# Reshaping a minibinder against a retron-type reverse transcriptase

The surface this binder covered was mostly helical, with loop residues along one edge. It mixed aromatic rings and other greasy side chains with positively charged lysines and arginine. It belonged to a retron-type reverse transcriptase from Eubacteriales, possibly just one domain of the protein.

Target sequence: MVKAKTSGKKYRMKIKELKKWLKGRLMKPIRETMEILNRKLSGHYRYYGVTYNIPMLIKYHYHATKLLYGMMNRRSQKRSYNWEGFREMLKYYPLAYPKRYVNLYE

The starting 79-residue minibinder: QSELEKAKNELKNILKERGVESDAIVDYVVKEQYKDVKSGMSDNDITNMYEYELEILLGSKPPKLFSVLMKLVKIFRKQ

Co-folded model of the target and the binder:
Amino acid sequence: MVKAKTSGKKYRMKIKELKKWLKGRLMKPIRETMEILNRKLSGHYRYYGVTYNIPMLIKYHYHATKLLYGMMNRRSQKRSYNWEGFREMLKYYPLAYPKRYVNLYE
Amino acid sequence: QSELEKAKNELKNILKERGVESDAIVDYVVKEQYKDVKSGMSDNDITNMYEYELEILLGSKPPKLFSVLMKLVKIFRKQ
């Protein structure tokens, strides 16, 4: 009981920290931001991959994607950065995904 | 059977056709989509983001995925 509550609060704290960090990257080169972000994501998946179920890791990836999309929209000079443009950026700088823990095909 | 349960089953069937049989993933998508609707995200942003997430998981984009995800978003928007 207590352990589960602590894990949930730690998850929410990690999301808040990621959001704050991304705000600080607003004016930084996107290549560098994505390199650091992917190290943070990979570290999170590795650390929590033994204690979290698979949906929790996918949930973290989704929240990171959402936060990044919001940051990229704030960064856009034309304020017209859309989903299609975001998808194109991700082709060059893919987000780290917890695939080692999420392989459901066999 | 409710409108919501029908849409959840449609999503489950799409995933199952692609080799992903997981009630936990379906439940996660539904729960998080509801939260995103209540947070004020647009229907298109919610639907596009979940389509992208599931496209990565599935390795491809099923033809009906967008419409089923949008149906879920619309159901939650009506609440």

Every structure here was computed, and each effect on binding reflects a model's assessment of the predicted interface, not a measurement.

The binder initially met the target through its second and third helices and the loop between them. Each trial mutated the current lead, beginning with the starting design, and was compared with it.

## Trial 1: D36R and D45N

Given D36R and D45N, the variant was expected to fall far short of the current lead in binding. The binder's Asp36, in helix 2, had hydrogen-bonded to the target's Tyr62 and formed a salt bridge with Lys66. Asp45, in helix 3, had hydrogen-bonded to the target's Tyr69. The variant could not be placed reliably. Arginine facing a lysine was a plausible culprit, though neither mutation was tested alone.

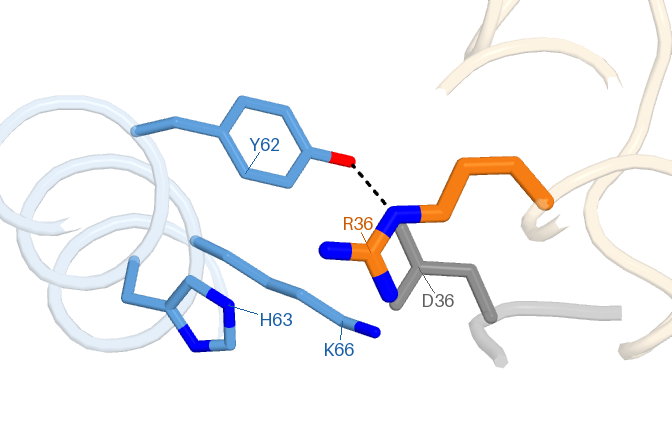
D36R beside the target's Tyr62, His63 and Lys66, with the old side chain gray, the new one orange and target residues blue. Throughout, dashed lines are the polar contacts of just the one model drawn; the text counts only contacts that most of the models share.

## Trial 2: A24Q

With A24Q in the binder, predicted binding stayed about where it was. Ala24, in helix 2, had only grazed the target's Pro55. The longer glutamine rested against that ring, but the extra contact apparently added little, and alanine stayed.

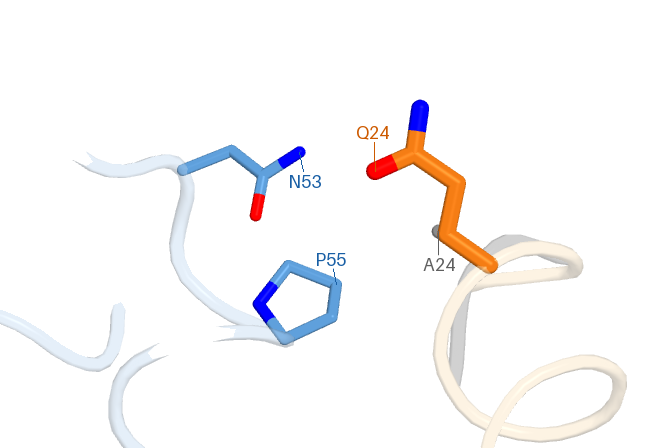
A24Q with the target's Asn53 and Pro55.

## Trial 3: D45E and L58I

D45E with L58I brought no real change in modelled binding. Glutamate at binder position 45 still lay against the target's Tyr69 but lost the hydrogen bond, suggesting that bond was dispensable. Position 58, in helix 3, made no lasting contact with either side chain. The binder's Lys61 also came near the target's like-charged Arg87. Neither mutation was kept.

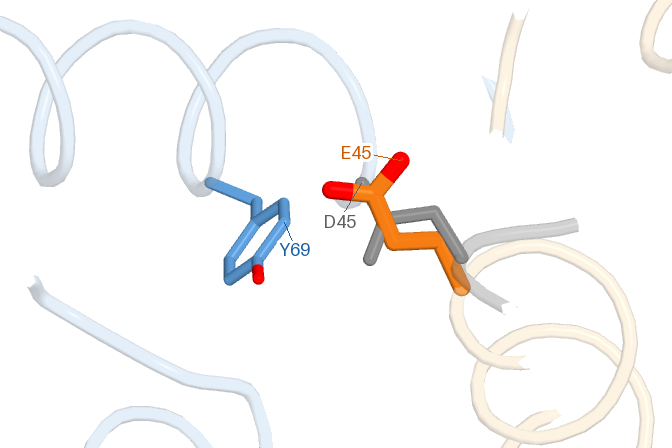
D45E next to the target's Tyr69.

## Trial 4: Y50R and S60K

The takeaway for Y50R and S60K was that predicted binding improved. In helix 3, arginine lay against the target's Tyr62, as tyrosine had. Loop position 60 made no consistent contact before or after, while the binder's Tyr28 gained a contact with the target's Pro55. Arginine can interact favorably with aromatic rings, but the contacts did not single out a cause. Both mutations entered the current lead.

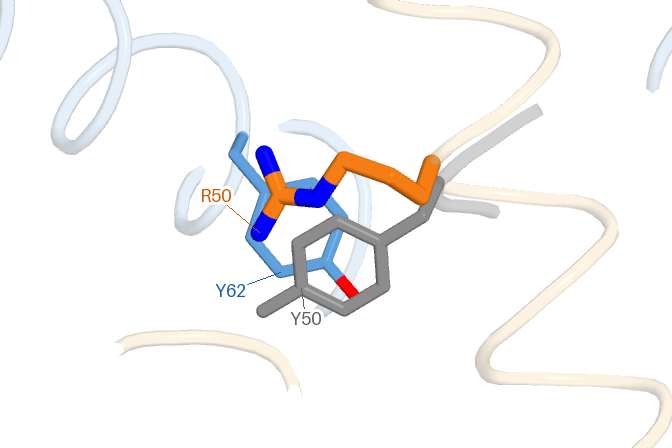
Y50R beside the target's Tyr62.

## Trial 5: E53L

The binder bearing E53L was predicted to engage the target less tightly than the current lead. Glu53, in helix 3, had touched the target's Ile58 and Tyr62, whereas leucine touched His61 and Tyr62. New contacts formed with the target's Tyr101 and Tyr105, but the binder's Tyr28 left Pro55 and its Glu32 lost a salt bridge to Lys59. Removing the acid seemed to shift the binder unfavorably, so glutamate stayed.

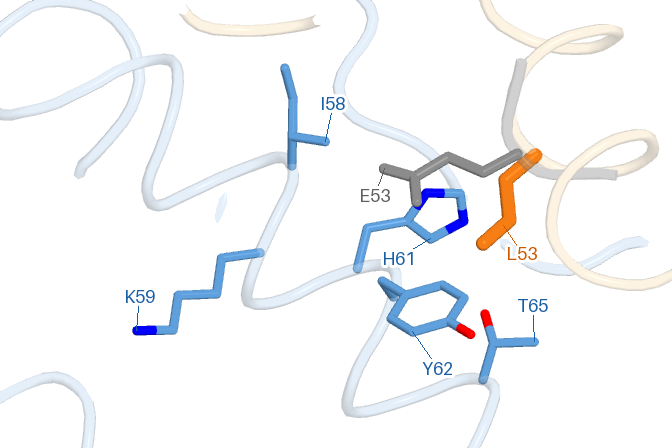
E53L among the target's Ile58, Lys59, His61, Tyr62 and Thr65.

## Trial 6: N48Y

Given N48Y, the variant was expected to roughly equal the current lead in binding. Asn48, in helix 3, already leaned on the target's Trp83, and tyrosine did the same. Pairing one aromatic ring with another offered no evident advantage here, and the mutation was dropped.

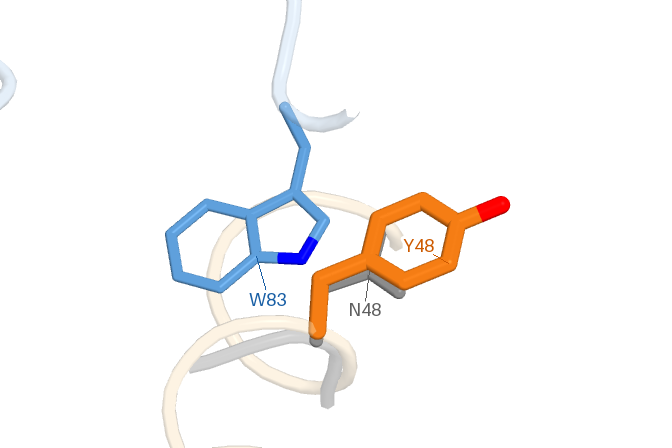
N48Y alongside the target's Trp83.

## Trial 7: M49R and L57Y

With M49R and L57Y, computed binding went down sharply. Both positions were in the binder's third helix. Met49 had nestled among the target's Tyr62, Lys66, Tyr69 and Trp83, while Leu57 had touched Val102. The variant had no dependable binding position. Putting a positive charge among those rings and beside a lysine was probably costly, although the bulkier Tyr57 could also have interfered. Both were discarded.

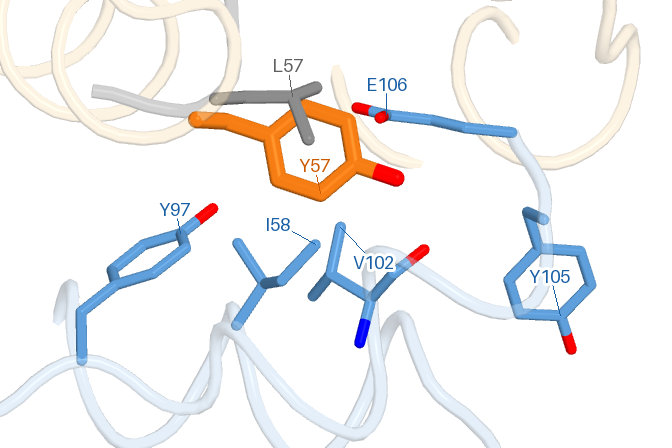
L57Y, with the variant laid onto the earlier design's pose, near the target's Ile58, Tyr97, Val102, Tyr105 and Glu106.

## Trial 8: D36L and R50Y

D36L with R50Y gave a far worse predicted binder, whose placement on the target was uncertain. Leucine could supply neither Asp36's hydrogen bond to the target's Tyr62 nor its salt bridge to Lys66. R50Y restored a tyrosine that had sat comfortably against Tyr62 in the starting design. Suspicion therefore fell mainly on the missing aspartate, and the current lead stood.

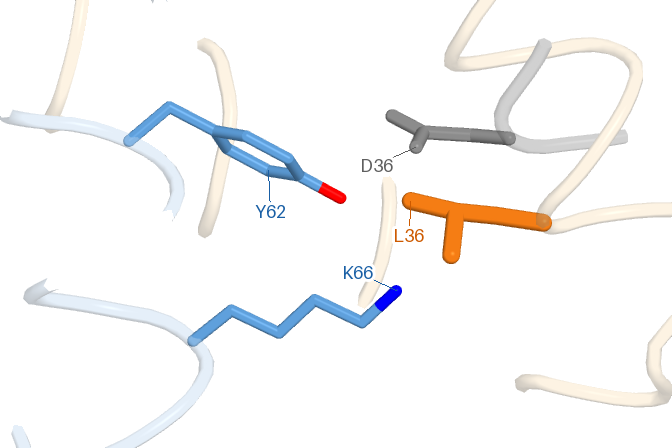
D36L facing the target's Tyr62 and Lys66.

## Trial 9: E55R

The upshot of E55R was that modelled binding deteriorated. The binder's Glu55, in helix 3, had formed a salt bridge with the target's Arg87. Arginine found no stable partner, and the binder's Tyr52 lost its own contact with Arg87. Turning attraction into repulsion likely disturbed this corner of the interface, so glutamate was retained.

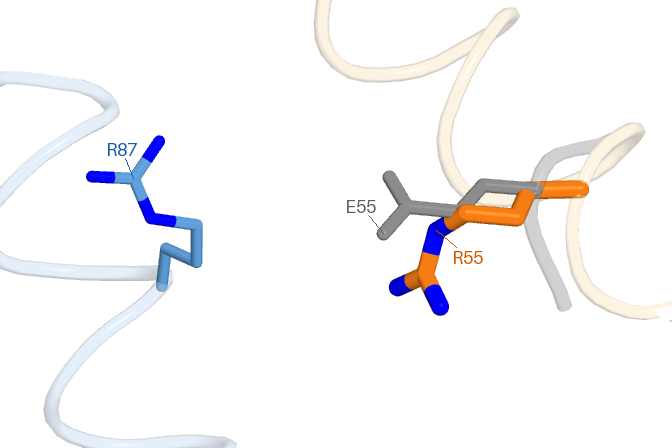
E55R and the target's Arg87.

## Trial 10: E53R

The binder bearing E53R was predicted to hold the target far less tightly than the current lead. Glu53 had fitted against the target's Ile58 and Tyr62, but with arginine no trustworthy complex emerged. Together with the leucine result, this suggested that the site preferred an acid and was especially unsuited to a long, positive side chain. The mutation was set aside.

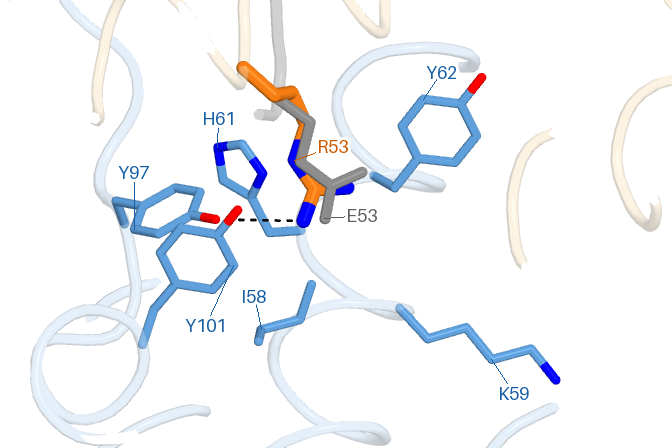
E53R amid the target's Ile58, Lys59, His61, Tyr62, Tyr97 and Tyr101.

## Trial 11: Y28M

Given Y28M, the variant was expected to surpass the current lead in binding. Tyr28, in helix 2, had covered the target's Pro55, Ile58 and Lys59. Methionine kept Ile58 and Lys59, and the binder's Leu57 moved from the target's Val102 to Ile58. A slimmer, flexible side chain may have let both helices settle around that isoleucine. This variant became the current lead.

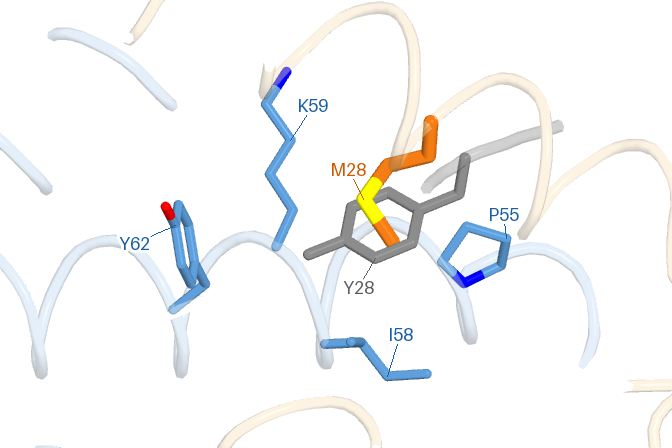
Y28M with the target's Pro55, Ile58, Lys59 and Tyr62.

## Trial 12: A24G, R50M and I56L

With A24G, R50M and I56L together, predicted binding went up. Each binder position kept its partner on the target: Gly24 brushed Pro55, Met50 met Tyr62, and Leu56, in helix 3, met Tyr97.

The contact changes came elsewhere. The binder's Glu32 gave up its salt bridge to Lys59 and settled against Tyr62 and His63, while Asp36 shifted its packing from Tyr62 to Lys66. This suggested a subtle reseating of helix 2, which could not be credited to any one mutation. All three were carried forward.

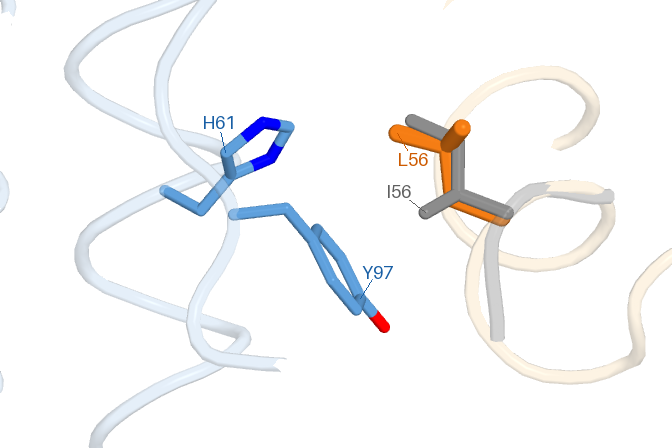
I56L near the target's His61 and Tyr97.

## Trial 13: E32M, I46V and E55N

E32M, I46V and E55N left computed binding essentially unchanged. In helix 2, Met32 preserved glutamate's contacts with the target's Lys59, Tyr62 and His63, minus the hydrogen bond to His63. In helix 3, Val46 skimmed Tyr62 as isoleucine had, and Asn55 lost the salt bridge to Arg87. The binder's Asp36 regained packing with Tyr62.

Unless the effects offset one another, neither lost polar interaction was essential. That hinted that E55R had suffered more from adding a positive charge than from removing a negative one. None of the three was kept.

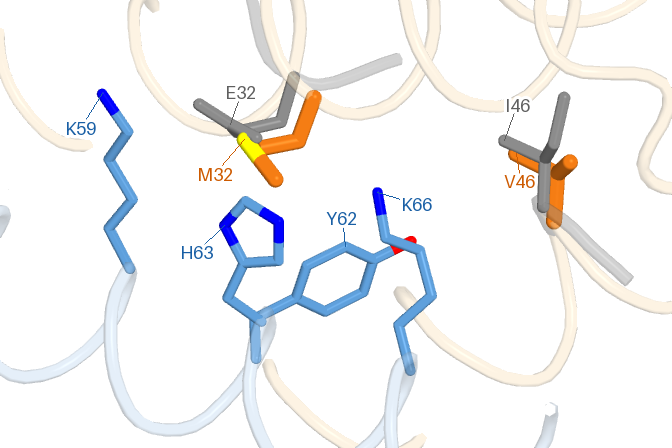
E32M and I46V with the target's Lys59, Tyr62, His63 and Lys66.

## Trial 14: D36H and Y52R

The verdict on D36H and Y52R was a steep decline in predicted binding. His36 still hydrogen-bonded to the target's Tyr62 and touched Lys66, but the salt bridge was gone. Tyr52, in helix 3, had spanned the target's Trp83, Arg87 and Leu90, and arginine lost the contact with like-charged Arg87. Either loss could have mattered, and both mutations were dropped.

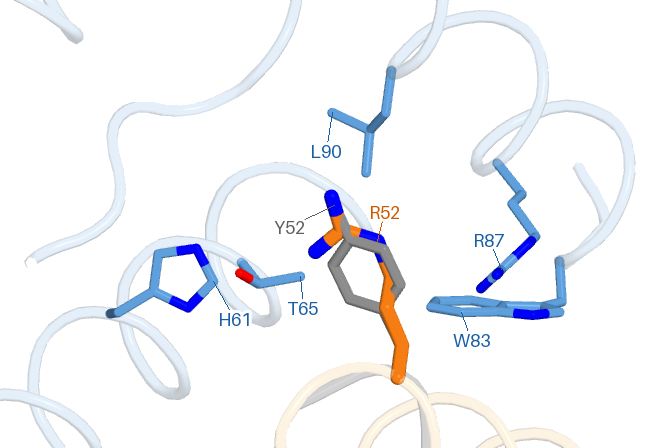
Y52R among the target's His61, Thr65, Trp83, Arg87 and Leu90.

## Trial 15: E32F

The binder bearing E32F was modelled as gripping the target less tightly than the current lead. Phenylalanine reached the target's Lys59 and Tyr62 but lost His63 entirely. The binder's Ile25 also left Pro55, Met28 left Lys59, and Leu57 lost a backbone hydrogen bond with Tyr97. Since methionine had seemed acceptable here, the rigid ring was a likelier problem than the missing charge. Glutamate stayed.

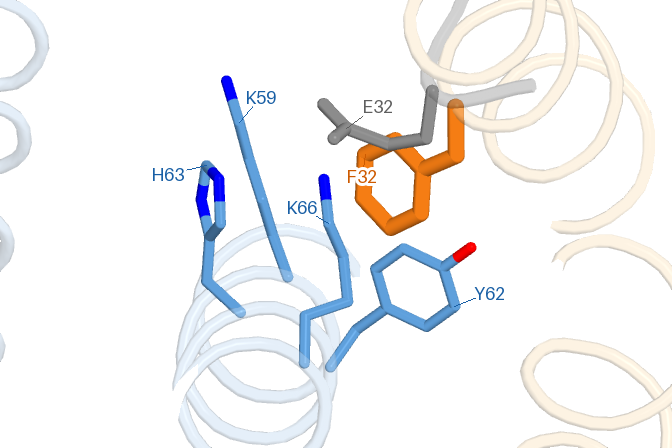
E32F beside the target's Lys59, Tyr62, His63 and Lys66.

## Trial 16: M49Q, E53Y and L57V

Given M49Q, E53Y and L57V, the variant was expected to bind far more weakly than the current lead. Gln49 lost methionine's contacts with the target's Thr65 and Tyr69. Tyr53 traded glutamate's hydrogen bond with His61 for one with the backbone of Ile58. The shorter Val57 only grazed Ile58 and Tyr97, without leucine's backbone hydrogen bond. Helix 2 also shed contacts with Pro55, Ile58 and Lys59. The damage could not be assigned to one mutation, and none was retained.

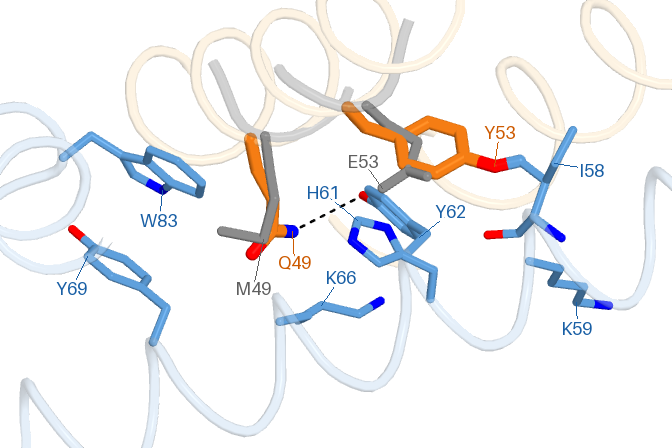
E53Y and M49Q with the target's Ile58, Lys59, His61, Tyr62, Lys66, Tyr69 and Trp83.

## Trial 17: E21I

With E21I, predicted binding held about level. The binder's Glu21, in a loop, had rested against the target's Tyr105, whereas isoleucine made only glancing contact. This peripheral interaction apparently mattered little, and the mutation was not adopted.

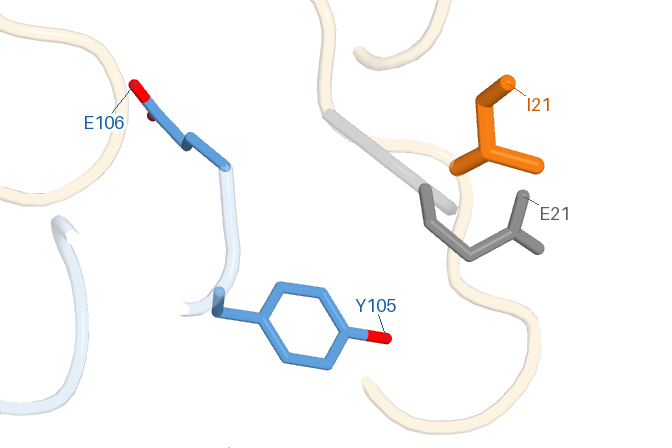
E21I near the target's Tyr105 and Glu106.

## What this target wants from a binder

The best design came from trial 12 and differed from the start by A24G, Y28M, Y50M, I56L and S60K. Its interface was confidently modelled, and it was predicted to bind far better than the starting design.

Final sequence: QSELEKAKNELKNILKERGVESDGIVDMVVKEQYKDVKSGMSDNDITNMMEYELELLLGKKPPKLFSVLMKLVKIFRKQ

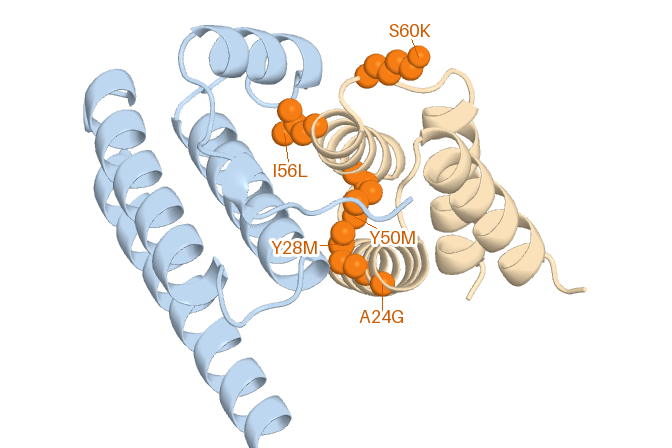
The whole final complex, with the target pale blue, the binder pale orange and side chains that differ from the start as orange spheres.

The predictions favored a greasy core supported by well-placed acids. On the binder, that meant Met49 among the target's Tyr62, Tyr69 and Trp83, Tyr52 across Trp83, Arg87 and Leu90, and Asp36 paired with Tyr62 and Lys66. The evidence for those three came from combined mutations. Single mutations supported Glu53 near the target's His61 and flexible Met28 against Ile58 and Lys59. Met50 against Tyr62 and Leu56 against Tyr97 belonged to a favorable combination.

Binder position 32 appeared to suit a flexible side chain, glutamate or methionine, while position 55 accepted an acid or, in combination, a neutral amide. The substitutions tried at 21, 24, 45 and 48 brought no clear gain.

The predictions disfavored a bulky ring at 32, loss of the acid at 36 or 53, and arginine at 53 or 55. Variants with arginine at 36, 49 or 52 also fared badly, though it had been acceptable at 50. Overall, they favored keeping positive charge away from the target's Lys66 and Arg87, and fitting side chains to the surface over simply making them larger.